Client: The target is the divalent-cation tolerance protein CutA from Sphingomonadales.

Target sequence: MSGIALVYTVFPNEESAKAAVKSALHDGFAACANIMAPCTSYYEWQGELQETIEVPVLIKTTSARADKLIERIERMHPYEVPAIVSWPVVRAPAAFARWVNEQTDI

Starting nanobody: QVQLQESGGGLVQAGGSLRLSCAASGTVDSIYYTGWYRQAPGKERELVAGITSRGNTNYADSVKSRFTISRDNAKNTVYLQMNSLKPEDTAVYYCAAYLGLPRSPGYWGQGTQVTVSS

The predicted pose of the binder on its target:
Amino acid sequence: MSGIALVYTVFPNEESAKAAVKSALHDGFAACANIMAPCTSYYEWQGELQETIEVPVLIKTTSARADKLIERIERMHPYEVPAIVSWPVVRAPAAFARWVNEQTDI
Amino acid sequence: QVQLQESGGGLVQAGGSLRLSCAASGTVDSIYYTGWYRQAPGKERELVAGITSRGNTNYADSVKSRFTISRDNAKNTVYLQMNSLKPEDTAVYYCAAYLGLPRSPGYWGQGTQVTVSS
Repeated sequence: MSGIALVYTVFPNEESAKAAVKSALHDGFAACANIMAPCTSYYEWQGELQETIEVPVLIKTTSARADKLIERIERMHPYEVPAIVSWPVVRAPAAFARWVNEQTDI
Repeated sequence: QVQLQESGGGLVQAGGSLRLSCAASGTVDSIYYTGWYRQAPGKERELVAGITSRGNTNYADSVKSRFTISRDNAKNTVYLQMNSLKPEDTAVYYCAAYLGLPRSPGYWGQGTQVTVSS
């Protein structure tokens, strides 16, 4: 295990995504993030397929910080039950893993 | 559906105060989150502050301690109290609402101009 974790979520607009990412970076809960191109999201609600446009965000942090990062993103999220998930990173270059630790050790 | 109407914008001198209002009508009981956003000329729109139906708030770093978001459930109105205004706060301010579960499209107001003179 590299000691790195990814956190993934989607936002309804880029403005909310940027606000959450900047807040998390400012407080040292994350080292960096990607705000990706809008995607088409599908889900069922009350028996009907829904289609919407969302903004995916992938955030790089440490395993130690992942819970605090998730808590911060949840607090800033416009959705009541946002899709926020995390998974561990098995392998990364040592220099990158060290850099991520340094950015989140504040 | 939800309709939002902003008010309270205007011209103010630096160091002054304004209170913006975002009045909601329609299916207002469905609203979970209301956010204030702003867009200055030539700049990207940014989130300024947000509030949930449970009272949880968040703020952009640039406005922390100067701006306060609040909600009056009886009037279905969200307020943005803006103190210690700076010329950099000059922008069109928009409110947007998001409904509860599941995911929601954003319902946006028309915007209100705030101009802060030096």

Consultant: All structures and effects here are computed rather than measured, so real binding may differ.

Client: Numbering straight along each chain, what does leucine 101 to tryptophan do in the nanobody's CDR3?

Consultant: It is expected to reduce affinity. Neither the starting design nor this mutant settles into a reliable position on the target, so there are no trustworthy contacts to explain the drop.

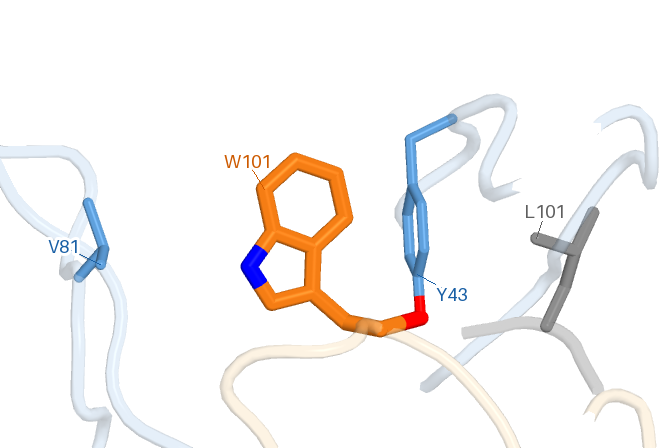
Leucine 101 to tryptophan near target Tyr43 and Val81, the old binder overlaid on the new pose, with the old side chain gray, the new orange and target residues blue. Dashes in these pictures mark polar contacts in a single prediction; the discussion ignores those that don't recur across predictions.

Client: What about tyrosine 32 to valine, in CDR1?

Consultant: Predicted affinity falls. A large aromatic ring gives way to a small branched side chain, but with both poses uncertain, I cannot say what it loses.

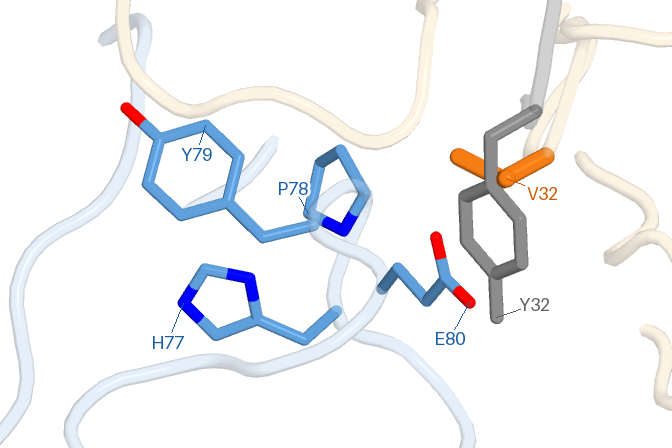
Tyrosine 32 to valine, with target His77, Pro78, Tyr79 and Glu80.

Client: And tyrosine 98 to methionine together with serine 104 to phenylalanine, both in CDR3?

Consultant: The pair is expected to reduce affinity. The loop loses one ring and gains another without finding a dependable pose, and neither mutation can be blamed individually.

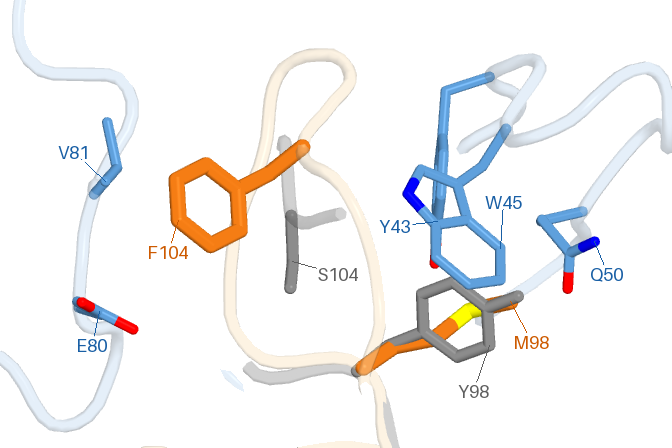
Tyrosine 98 to methionine and serine 104 to phenylalanine near target Tyr43, Trp45 and Glu80, with the old binder overlaid on the new pose.

Client: How does tyrosine 32 to isoleucine fare?

Consultant: It too is expected to reduce affinity, and the starting design remains the incumbent. The pose stays unresolved, though the two mutants here suggest that hydrophobicity alone cannot replace tyrosine.

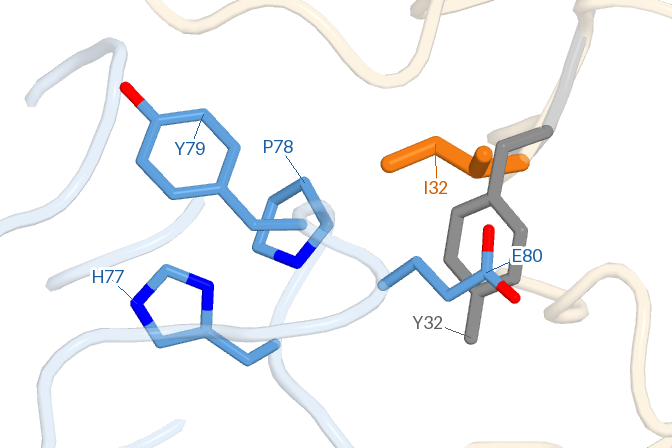
Tyrosine 32 to isoleucine, with target His77, Pro78, Tyr79 and Glu80.

Client: What happens with asparagine 56 to aspartate, in CDR2?

Consultant: This is expected to enhance affinity, and the mutant becomes the incumbent. A credible pose now emerges, with Asp56 resting against target Arg75. Aspartate is about the size of asparagine but negatively charged, so attraction to the arginine plausibly helps position the nanobody.

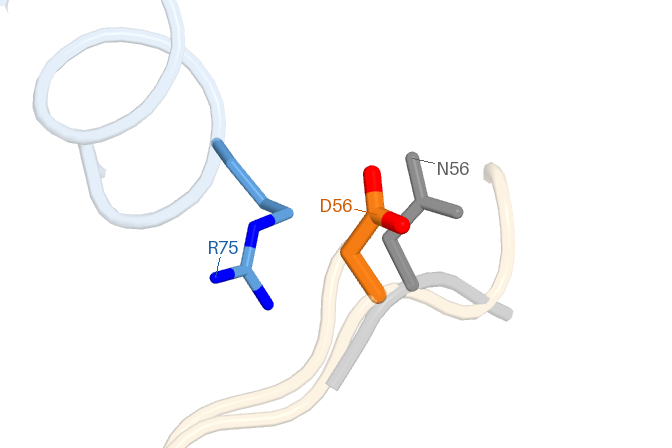
Asparagine 56 to aspartate, with target Arg75.

Client: Keeping Asp56, what does tyrosine 98 to arginine do?

Consultant: A large reduction in affinity is expected. In the incumbent, Tyr98 lies against target Pro12 and Pro78 and hydrogen-bonds to target Asn13. With arginine, the pose becomes unreliable. Aromatic rings pack well on prolines, and a flexible, charged chain is probably a poor substitute.

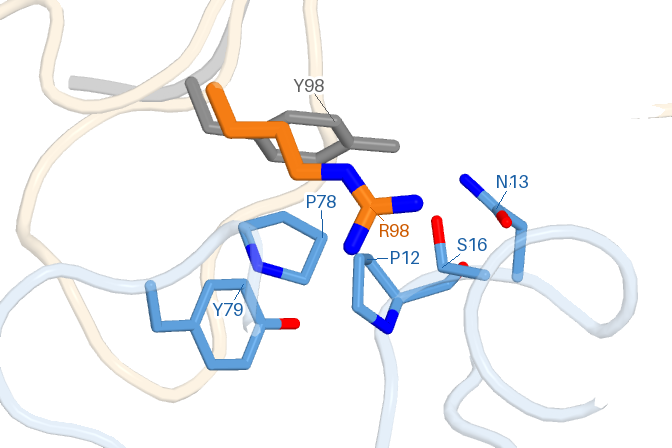
Tyrosine 98 to arginine, overlaid on the earlier pose, with target Pro12, Asn13 and Pro78.

Client: And aspartate 56 to glycine?

Consultant: That is expected to reduce affinity sharply. Glycine has no side chain to meet target Arg75, and the pose is again uncertain. Since neutral asparagine also gives no clear pose, the charge seems to matter.

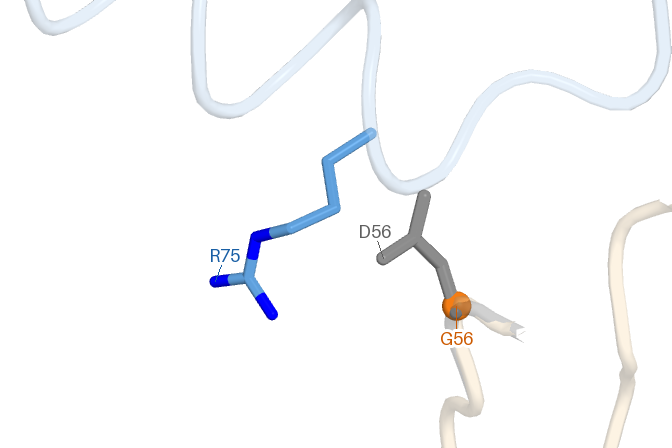
Aspartate 56 to glycine, overlaid on the earlier pose, with target Arg75.

Client: What about tyrosine 32 to glutamate?

Consultant: Expected affinity drops steeply. The incumbent's Tyr32 sits against Pro78, Tyr79 and Glu80 in a target loop, while the mutant has no settled placement. Glutamate lacks the broad ring and might also be repelled by Glu80.

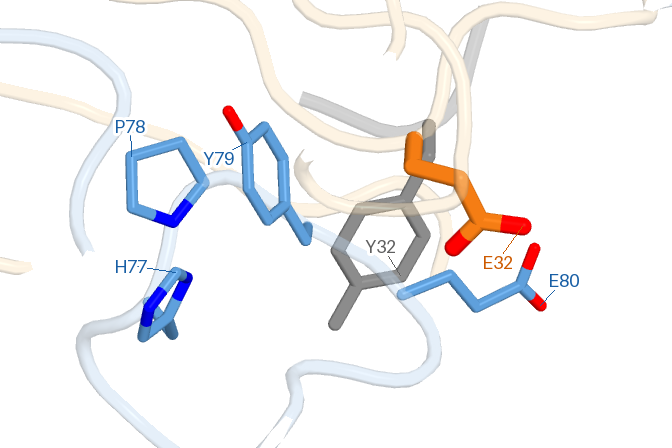
Tyrosine 32 to glutamate, overlaid on the earlier pose, with target Pro78, Tyr79 and Glu80.

Client: Next door in CDR1, what does tyrosine 33 to tryptophan do?

Consultant: It is expected to reduce affinity. Tyr33 contacts target Pro78, and tryptophan keeps that contact while reaching target Met76 and His77 as well. The contacts do not explain the loss, but they show that touching more of the target need not help.

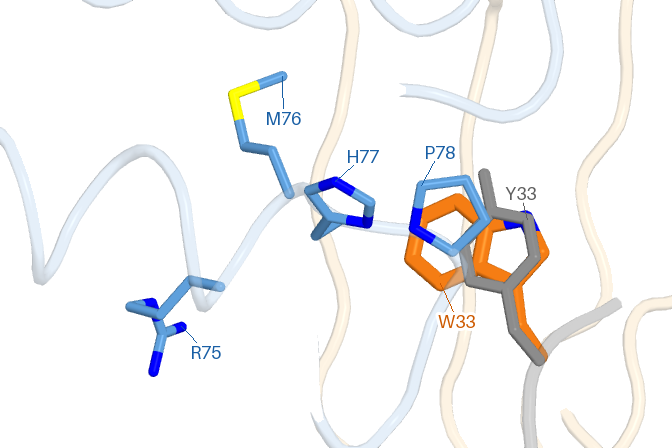
Tyrosine 33 to tryptophan, with target Met76, His77 and Pro78.

Client: How about threonine 52 to asparagine, in CDR2?

Consultant: The mutation is expected to enhance affinity, making this the new incumbent. Both residues only graze target Arg75, so the contacts offer no clear cause. Asparagine's amide may be better placed for hydrogen bonding.

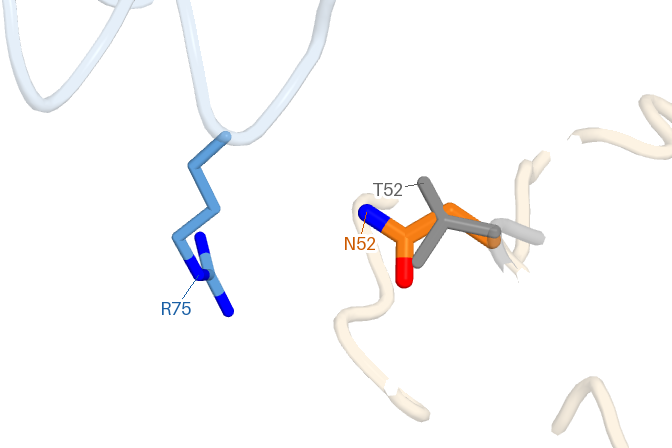
Threonine 52 to asparagine, with target Arg75.

Client: From that design, what does asparagine 52 to leucine give?

Consultant: A steep fall in predicted affinity. The light touch on target Arg75 gives way to an uncertain pose. Leucine resembles asparagine in shape, but its side chain cannot hydrogen-bond, which suggests that polarity matters here.

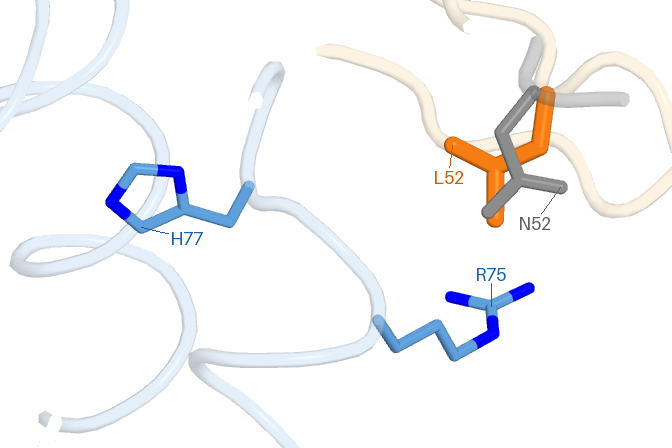
Asparagine 52 to leucine, with target Arg75 and His77.

Client: And threonine 57 to alanine, also in CDR2?

Consultant: Affinity is expected to stay about the same, so the incumbent keeps Thr57. Threonine merely brushes target Arg75, and alanine makes no consistent contact. That marginal interaction appears dispensable.

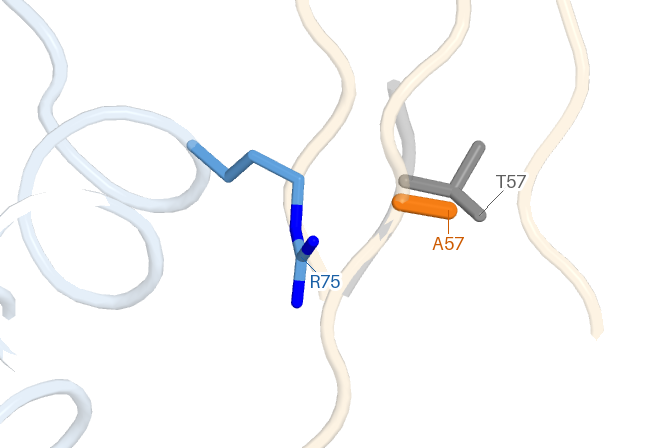
Threonine 57 to alanine, with target Arg75.

Client: What happens with tyrosine 32 to arginine?

Consultant: It is expected to reduce affinity greatly. The packing on target Pro78, Tyr79 and Glu80 is replaced by an unreliable pose, even though arginine could in principle pair with Glu80. Both charges fare badly here, as do the branched hydrophobic residues, so the ring is probably what counts.

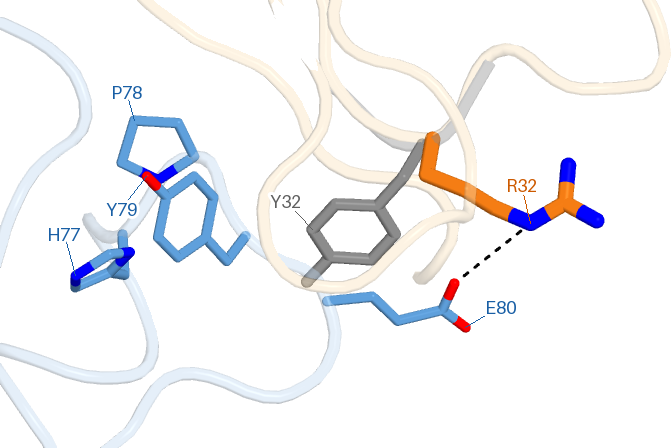
Tyrosine 32 to arginine, with target Pro78, Tyr79 and Glu80.

Client: What about asparagine 52 to tyrosine?

Consultant: Here a large loss of affinity is expected. Tyrosine keeps no stable target contact where asparagine skims Arg75, and the damage spreads. Binder Tyr32 leaves target Pro78, framework Tyr37 loses its hydrogen bond to target Ser16, and CDR3 Arg103 parts from target Glu54. The bulky ring may shift the whole nanobody, so this position seems to need something both small and polar.

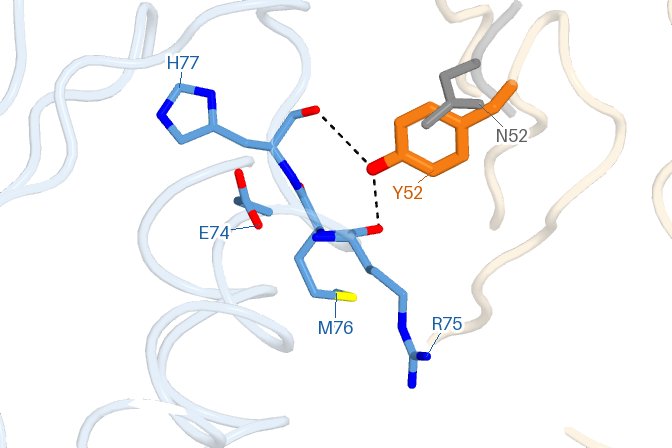
Asparagine 52 to tyrosine, with target Glu74, Arg75, Met76 and His77.

Client: And tyrosine 32 to asparagine combined with arginine 54 to glycine, in CDR2?

Consultant: Together they are expected to reduce affinity substantially. The mutant has no dependable pose, having given up both the Tyr32 ring on target Pro78, Tyr79 and Glu80 and binder Arg54's faint contact with target Glu74 and Glu80. The other Tyr32 mutants make the missing ring a suspect, but the two effects cannot be separated.

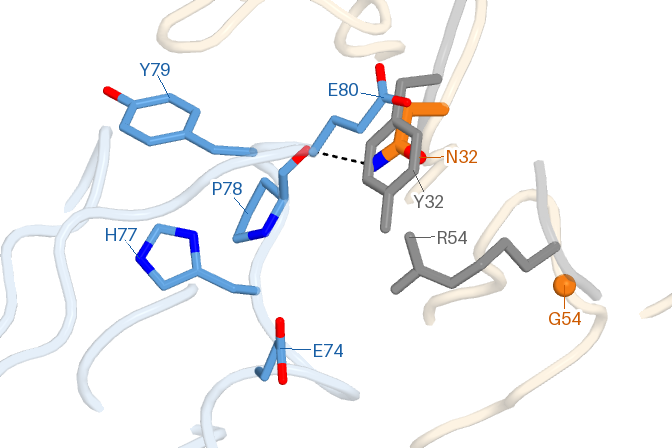
Tyrosine 32 to asparagine and arginine 54 to glycine, with target Glu74, Pro78, Tyr79 and Glu80.

Client: How does tyrosine 98 to leucine fare?

Consultant: Predicted affinity is much lower. Leucine still packs against target Pro12 and Pro78 but cannot make the hydrogen bond to Asn13. Taken with the arginine mutant, this suggests the site needs tyrosine's combination of a flat ring and a well-placed hydroxyl.

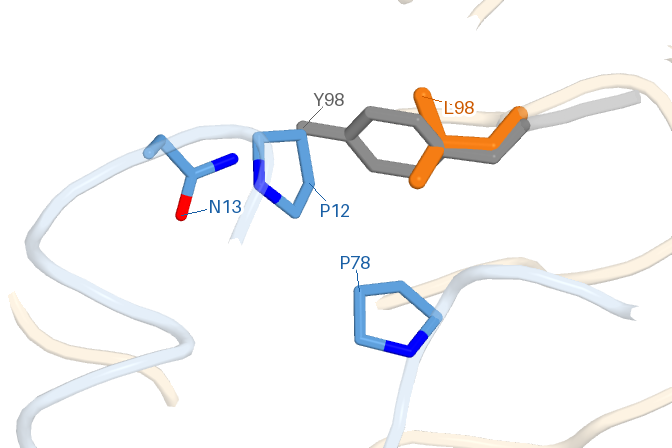
Tyrosine 98 to leucine, with target Pro12, Asn13 and Pro78.

Client: What about leucine 101 to alanine with proline 105 to serine, both in CDR3?

Consultant: The pair is expected to enhance affinity and is carried forward. Alanine keeps leucine's contact with target Trp45, while serine lightly touches target Thr52 where proline has no consistent partner. A smaller side chain and a freer backbone may help the loop settle, but neither mutation can take the credit alone.

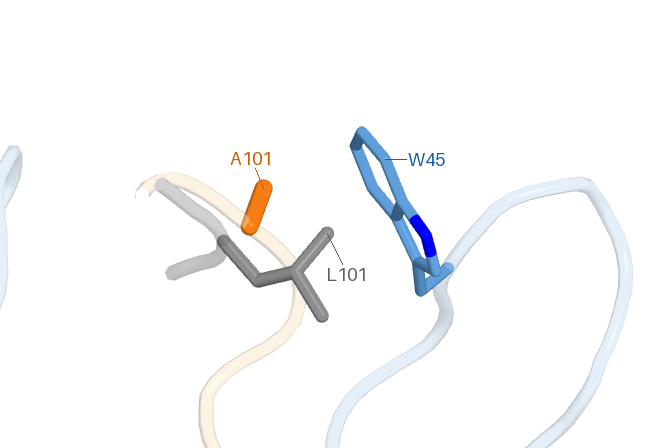
Leucine 101 to alanine and proline 105 to serine, with target Trp45.

Client: Which design is best overall?

Consultant: That last mutant, with far higher predicted affinity than the start and a confidently modelled interface. It carries asparagine 56 to aspartate, threonine 52 to asparagine, leucine 101 to alanine and proline 105 to serine.

Final sequence: QVQLQESGGGLVQAGGSLRLSCAASGTVDSIYYTGWYRQAPGKERELVAGINSRGDTNYADSVKSRFTISRDNAKNTVYLQMNSLKPEDTAVYYCAAYLGAPRSSGYWGQGTQVTVSS

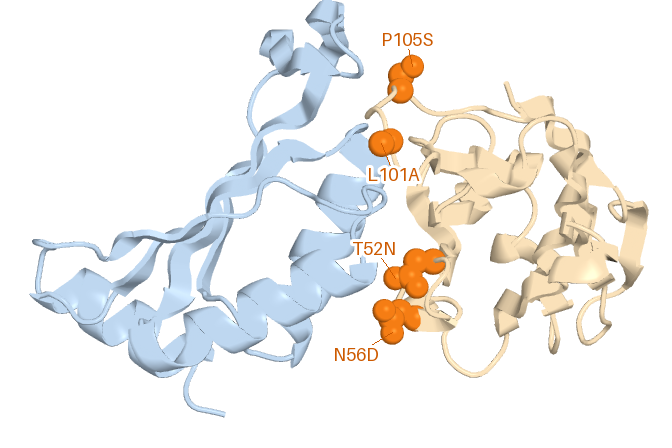
The final complex, with the target pale blue, the binder pale orange and side chains that differ from the start as orange spheres.

Client: So what does this target want from a binder?

Consultant: The predictions favor tyrosines around target Pro78. Binder Tyr32 covers Pro78 through Glu80, Tyr33 meets His77 and Pro78, and Tyr98 spans Pro12 and Pro78 while hydrogen-bonding to Asn13.

At target Arg75, they favor a negative charge beside a small polar residue. In the final model, binder Asp56 forms a salt bridge with that arginine, and Asn52 hydrogen-bonds to its backbone. Binder Asn58 rests on the neighboring Met76.

In CDR3, Ala101 and Pro102 lie against target Trp45, and a small side chain suffices at 101, at least alongside Ser105. Binder Pro102 and Arg103 also contact target Tyr43, with Arg103 hydrogen-bonding to it through the backbone, packing on Tyr79 and forming a salt bridge with Glu54.

The framework meets a target helix. Binder Glu44 and Arg45 pair with Lys18 and Glu15 respectively, Tyr37 hydrogen-bonds to Ser16, and Leu47 packs on Glu15 and Ala19, though no mutant tests these positions.

The predictions argue against replacing binder Tyr32 or Tyr98 with nonaromatic residues, enlarging Tyr33 to tryptophan, removing the charge at 56, or putting a hydrophobic or bulky side chain at 52.